The starting design was a 114-residue nanobody set against a WGR domain-containing protein from a Candidatus Competibacteraceae bacterium.

Target sequence: MQSTPHTQPTTMIYAVDTWQHLRWHKDTRYYDAQLHQDLWGQWVLTCAWGRRNSKLGQVRHTPCETYQQGLDLLQATIKRRKQRGYVLVES

Starting nanobody: DVQLQESGGGLVQAGGSLRLSCAASGSTDNIFSWGWWRQAPGKEREFVARIILKILPDLADSVKGRFTISIDSAENTLALQMNRLKPEDTAVYYCFANVGKKYWGQGTQVTVSS

Computed backbone of the complex, before any changes:
Amino acid sequence: MQSTPHTQPTTMIYAVDTWQHLRWHKDTRYYDAQLHQDLWGQWVLTCAWGRRNSKLGQVRHTPCETYQQGLDLLQATIKRRKQRGYVLVES
Amino acid sequence: DVQLQESGGGLVQAGGSLRLSCAASGSTDNIFSWGWWRQAPGKEREFVARIILKILPDLADSVKGRFTISIDSAENTLALQMNRLKPEDTAVYYCFANVGKKYWGQGTQVTVSS
Repeated sequence: MQSTPHTQPTTMIYAVDTWQHLRWHKDTRYYDAQLHQDLWGQWVLTCAWGRRNSKLGQVRHTPCETYQQGLDLLQATIKRRKQRGYVLVES
Repeated sequence: DVQLQESGGGLVQAGGSLRLSCAASGSTDNIFSWGWWRQAPGKEREFVARIILKILPDLADSVKGRFTISIDSAENTLALQMNRLKPEDTAVYYCFANVGKKYWGQGTQVTVSS
């Protein structure tokens, strides 16, 4: 059964208050990571990166089976951004 | 659910140091952030410091270089080391955890005298 795109099933699978967003900068570059739910309530880690003064950029969506899996992926993202010299600017 | 209990507050002279601790009961395996906020009389509660996903410290500009934050995972405790304390650091300090849901401790008083 397909729920409507903007409503939660009766099982309360949408937990918008728990969505998380981190943003980093390095020189003119940015890296953005959001842990959120798609139209079907599936957890997704959405990462976007590029240069702040450019309309060009990249986006990746990584489906997660659980919120905890999403947090694990986000932790790995934090480690990689630190290794690459990015500095957290928004959380 | 998570319960948070602060300790380590007290009275200290300006320039001194204090170490606050926050013990967590319950699982912190899925914690997004764990940290400290403070509230002075007549002011809104304000962010002090947190650790994001147990690995990334994030501190307010007003305390950078003076405060450090750490987790002791063996004791399931969060610590705030506060050095070079100023009278404006006087406040009730609250432990805060975001595990999806948000939990607050009861607070511990820190008073910095001139």

Residues are numbered sequentially along each chain, not by an antibody scheme. All structures and binding effects described here were predicted, not measured.

The binder sat mainly on its CDR2. L53 lay against the target's helical residues L71, L74, Q75 and I78, with a backbone hydrogen bond to Q75, and I55 covered target Q75, I78 and K79. L56 spanned the target's helical I78 and strand residue L88, which the binder's D58 also touched. I52 met target L22, and R50 hydrogen-bonded to target S91. From CDR1, F32 rested on the target's Q20 and L22.

## Mutant 1: L56D/N98R

L56D/N98R made predicted binding weaker. The CDR2 aspartate kept target I78 and formed a salt bridge with K82, but gave up L88. In CDR3, R98 hydrogen-bonded to target Q20, which N98 had only grazed. Meanwhile the binder's I52, L53 and I55 each lost an interaction, suggesting that the polar gains did not repay a loosened hydrophobic loop.

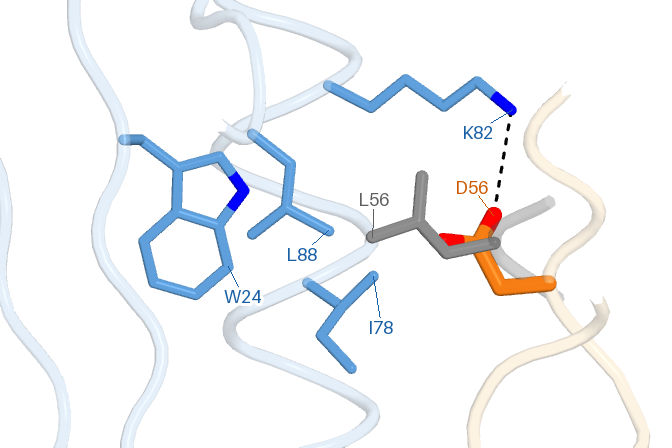
L56D near target W24, I78, K82 and L88, with the old side chain gray, the new one orange and target residues blue. Throughout, dashed lines are the polar contacts of just the one model drawn; the text follows the consensus of the predictions, so the two can differ.

## Mutant 2: I52P/L53I

Under I52P/L53I, computed affinity fell steeply. No reliable binding mode emerged to replace I52's contact with target L22 and L53's with the helix. Proline restricts the backbone and isoleucine branches close to it, so either could have distorted CDR2.

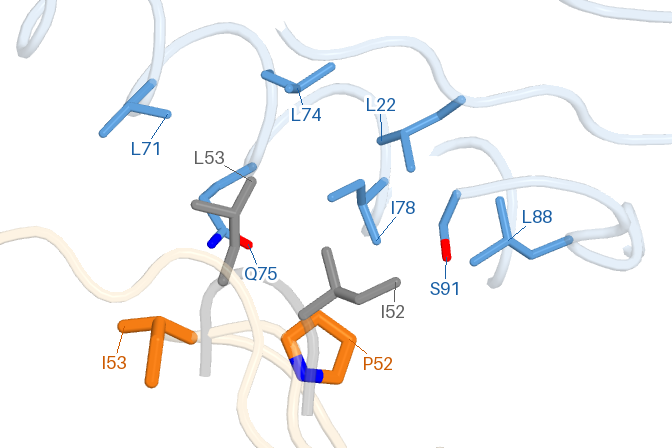
I52P and L53I with target L22, L71, L74, Q75, I78 and L88.

## Mutant 3: L56V/K102R

The binder was changed by L56V/K102R, and predicted binding was badly impaired. The complex could not be modelled with confidence. Valine may have been too short to span target I78 and L88, though the CDR3 substitution, at a residue that had just brushed target D17, cannot be cleared.

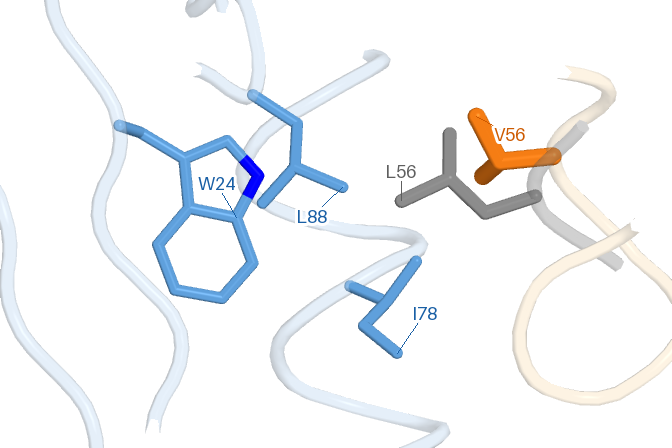
L56V beside target W24, I78 and L88.

## Mutant 4: L53W/L56D

L53W/L56D strongly disfavored binding in the model, leaving the binder's placement uncertain. Both leucines had leaned on target I78. A bulky indole at one position and a charge at the other plausibly disrupted that shared nonpolar patch.

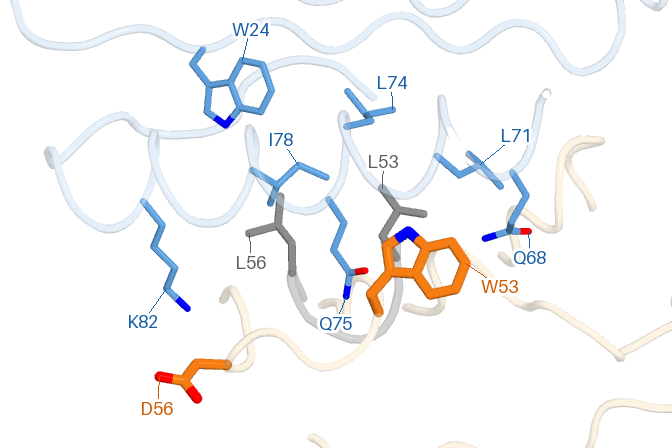
L53W and L56D among target W24, L71, L74, Q75, I78 and K82.

## Mutant 5: L56W/N98H

Relative to the running best, L56W/N98H made the predicted interaction neither stronger nor weaker. Tryptophan kept leucine's target partners, I78 and L88, and spread onto W24, R81, K82, Y86 and V87. H98 hydrogen-bonded to the target's D17 backbone, and the I55 backbone to target K82. There was evidently room for a large ring, but the contacts do not explain why it brought no net gain. The starting design stayed ahead as the running best.

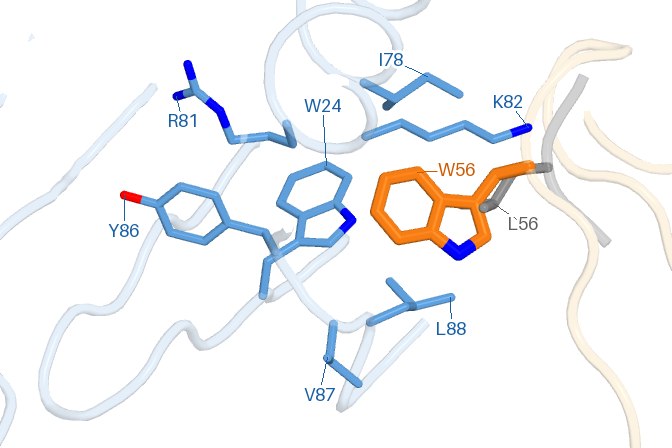
L56W with target W24, I78, R81, K82, Y86, V87 and L88.

## Mutant 6: I55L/L56I

I55L/L56I made predicted binding much weaker, with no dependable arrangement of the two proteins. The original pair had covered target Q75, I78, K79 and L88. Swapping isomers preserves size and hydrophobicity, so side-chain shape probably mattered here.

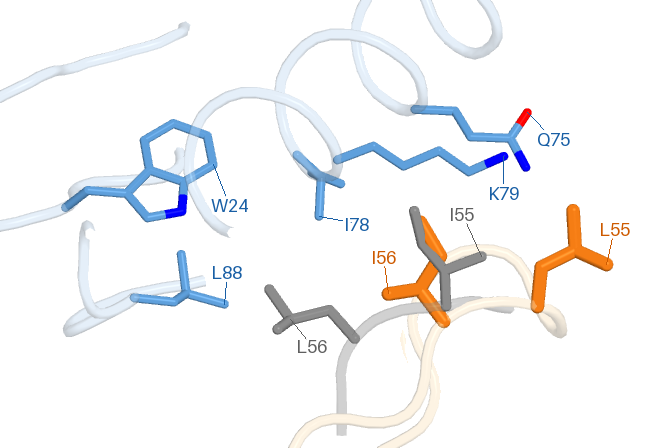
I55L and L56I near target Q75, I78, K79 and L88.

## Mutant 7: F32L/I52M

Under F32L/I52M, computed affinity moved upward. L32 kept target Q20 and exchanged L22 for L71, while M52 left L22 for I78 and L88. Methionine's long, flexible chain seems suited to that nonpolar junction of helix and strand, although the substitutions were not tested apart.

Their neighbors adjusted too. The binder's L53 gave up target L71, L74 and its hydrogen bond to Q75 while reaching K79. L56 now lay against target K82, and N30 hydrogen-bonded to target Q68. This mutant became the running best.

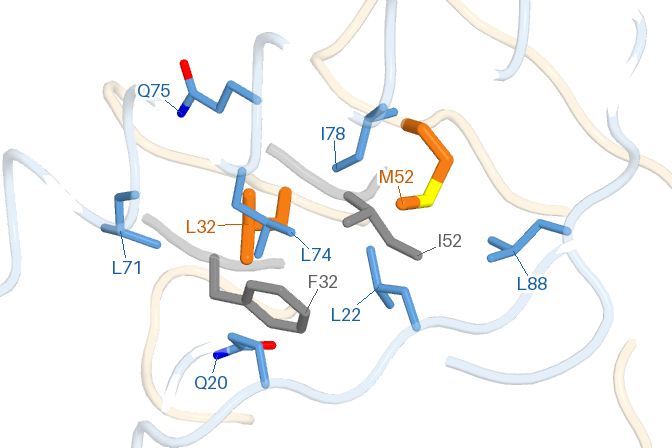
F32L and I52M with target Q20, L22, L71, I78 and L88.

## Mutant 8: L53I/L56M

L53I/L56M was introduced next, and what followed for predicted binding was impairment. I53 touched the same target residues as leucine, Q75, I78 and K79, and M56 added I78 to K82. CDR1 gained contacts on the helix, but the binder's K102 lost its hydrogen bond to the target's W19 backbone. These changes offer no clear explanation for the decline.

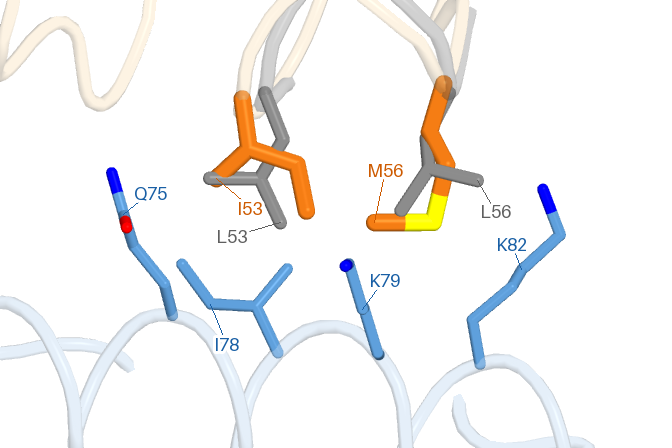
L53I and L56M against target Q75, I78, K79 and K82.

## Mutant 9: L32V/L56I

L32V/L56I strongly favored binding in the model. The smaller V32 kept target Q20 and released L71, while I56 moved from target K82 onto I78 and K79. The whole binder shifted, bringing N30 against target Y67 and letting S33 nestle against and hydrogen-bond to target S91. Hydrogen bonds from N30 to target Q68 and from the G100 backbone to target Q20 were lost, as was L53's contact with K79.

The compact branched side chains may have let the binder seat better. L56I had also been part of a much weaker mutant, so its effect probably depended on its neighbors. Both substitutions were carried forward in the new running best.

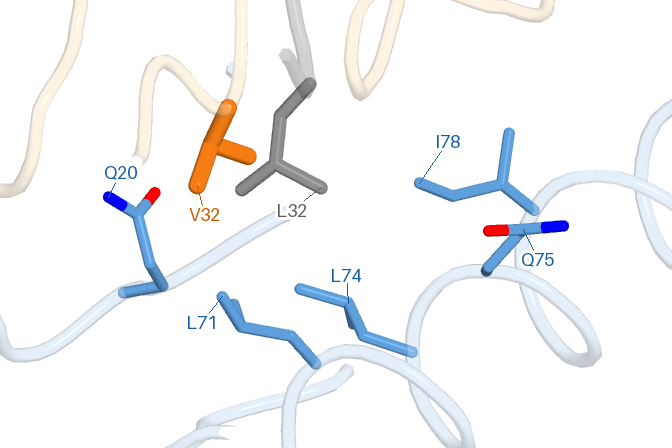
L32V near target Q20, L71, L74, Q75 and I78.

## Mutant 10: V32Y/G100E

Relative to the running best, V32Y/G100E made the predicted interaction far weaker, and no trustworthy complex resulted. V32 had sat on target Q20, and G100 in CDR3 had skimmed D17 through Q20. Tyrosine may have crowded the shifted interface, or glutamate may have been repelled by target D17.

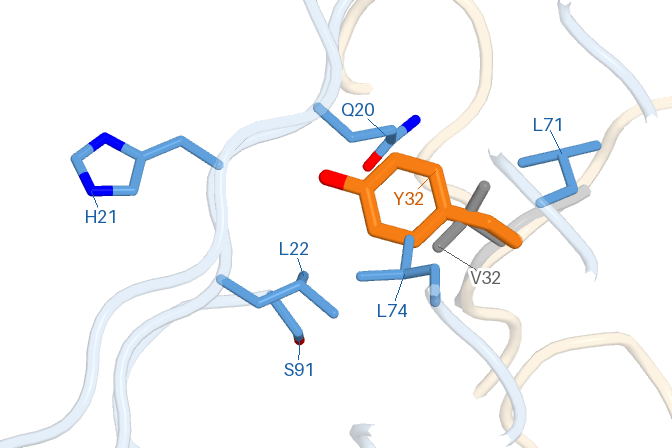
V32Y, laid onto the earlier design's pose, with target Q20, H21, L22, L71 and L74.

## Mutant 11: I56D/G100V

I56D/G100V made predicted binding much weaker and left the binding mode unresolved. Aspartate removed the nonpolar surface that had met target I78 and K79, and the nearby lysines apparently did not compensate. Valine might also have hindered a CDR3 conformation available to glycine.

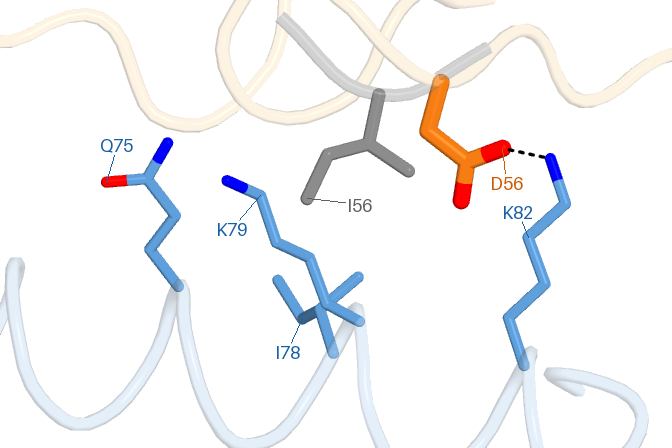
I56D beside target Q75, I78, K79 and K82.

## Mutant 12: I55Y/P57Q

Under I55Y/P57Q, computed affinity dropped sharply. Locally little changed: Y55 only grazed target Q75, as isoleucine had, and Q57 retained proline's backbone hydrogen bond to target K82. Elsewhere, S33 lost target S91 and R50 lost its hydrogen bond to the target's L88 backbone. Those anchors may have mattered more than the new salt bridges, from D58 to target K82 and from K101 to target D17.

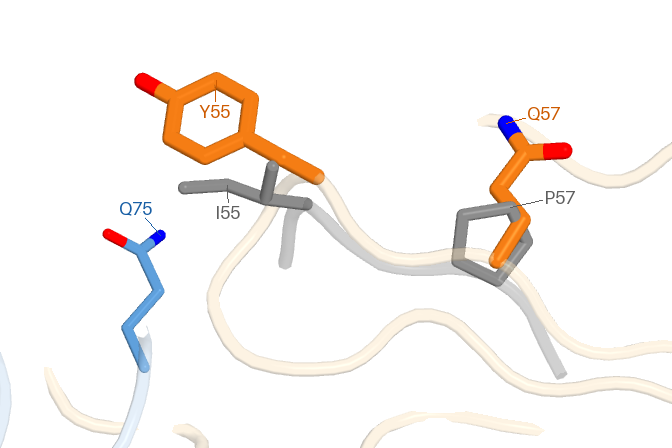
I55Y and P57Q with target Q75.

## Mutant 13: S33G/F96W

The binder was changed by S33G/F96W, with no net effect on predicted binding. Glycine gave up serine's hold on target S91, but W96 settled against that residue, which phenylalanine had scarcely reached, and K102 hydrogen-bonded to its backbone. One grip on the target's terminal residue seemed to replace another. The running best was retained.

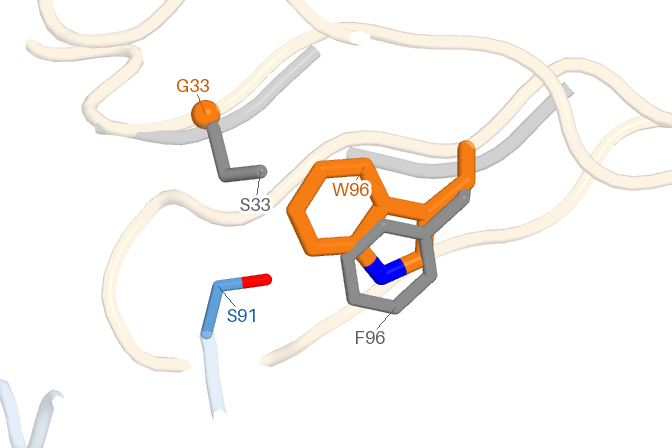
S33G and F96W around target S91.

## Mutant 14: S33G/I56V

S33G/I56V heavily disfavored binding in the model, and the binder found no convincing position. The serine hydroxyl that had bonded to target S91 was again gone, now without tryptophan to stand in. Valine also shortened the side chain facing target I78 and K79. Either loss could have been responsible.

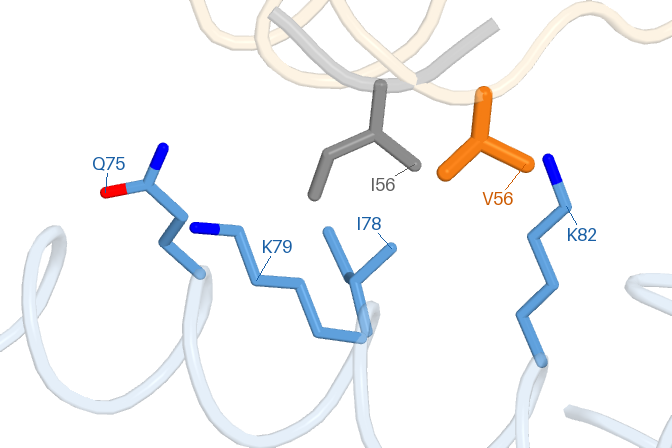
I56V near target Q75, I78, K79 and K82.

## Mutant 15: L53S/F96Y

Relative to the running best, L53S/F96Y made the predicted interaction much weaker. Serine traded leucine's nonpolar contact with target Q75 and I78 for a hydrogen bond to Q75, and Y96 made no lasting contact. The binder shifted, gaining hydrogen bonds along the helix but pulling N30 off target Y67 and S33 off S91. A small polar residue seemed a poor cover for I78.

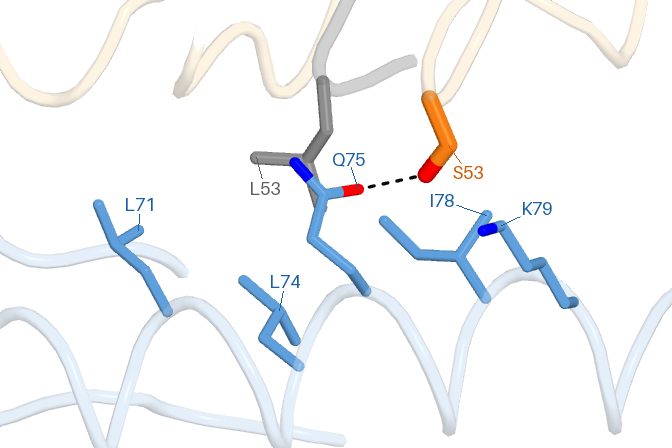
L53S with target L71, L74, Q75, I78 and K79.

## Mutant 16: L53V/I56L

L53V/I56L made predicted binding far weaker, with no credible placement on the target. Both original side chains had rested on target I78. Although leucine had served at position 56 earlier, restoring it while shortening residue 53 may have spoiled the fit to the helix.

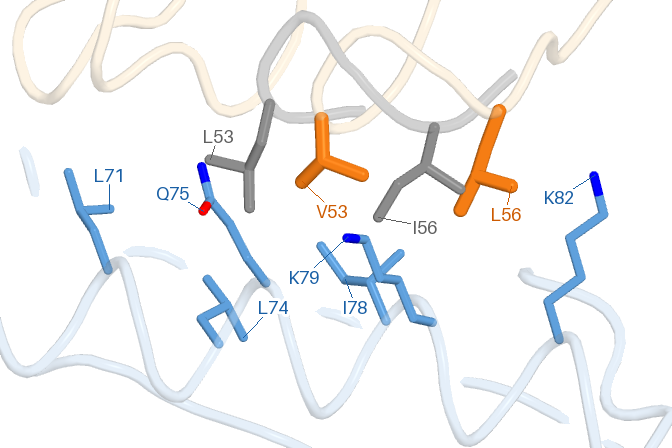
L53V and I56L along target L74, Q75, I78, K79 and K82.

## Mutant 17: P57M/N98I

Under P57M/N98I, computed affinity fell a long way, and the geometry of the complex became uncertain. N98 had hydrogen-bonded to target Q20 and touched S91, and isoleucine's side chain cannot form hydrogen bonds. Replacing P57 may also have loosened the backbone that engaged target K82.

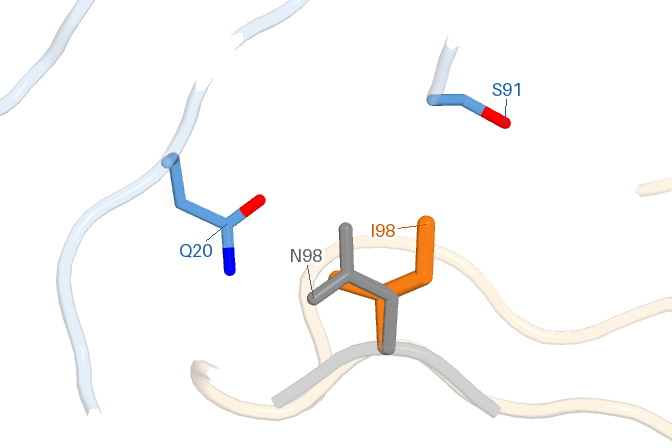
N98I, laid onto the earlier design's pose, beside target Q20 and S91.

## What the target wanted

The best design overall was mutant 9, which differed from the start by F32V/I52M/L56I. It had a confidently modelled interface and much stronger predicted binding.

Final nanobody: DVQLQESGGGLVQAGGSLRLSCAASGSTDNIVSWGWWRQAPGKEREFVARIMLKIIPDLADSVKGRFTISIDSAENTLALQMNRLKPEDTAVYYCFANVGKKYWGQGTQVTVSS

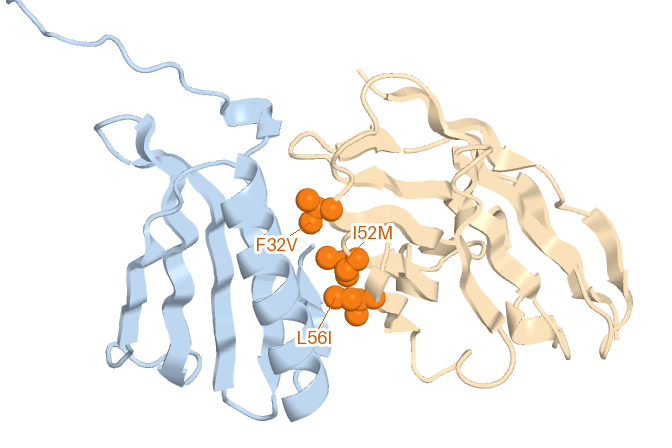
The final complex, with the target pale blue, the binder pale orange and the side chains that differ from the start as orange spheres.

Every mutant carried paired substitutions, so preferences at single positions remain inferences. The predictions favored an aliphatic CDR2 gathered around target I78, with flexible M52 also reaching L22, L88 and S91, L53 on Q75, and I56 on K79. In CDR1 they favored a compact V32 against target Q20, with N30 lying on Y67 and L71.

Around this core, they favored polar anchors: R50 to target L88 and S91, S33 to S91, N98 to Q20, and backbone hydrogen bonds from P57 to target K82 and from K101 to target D17. S33 appeared dispensable when W96 covered S91.

The predictions argued against replacing L53, P57 or G100, and against aspartate or valine at binder position 56, since every such mutant fared worse. Extra salt bridges and a broader footprint did not by themselves bring improvement. What the models favored was a closely matched hydrophobic fit over I78, with the holds on Q20 and S91 kept intact.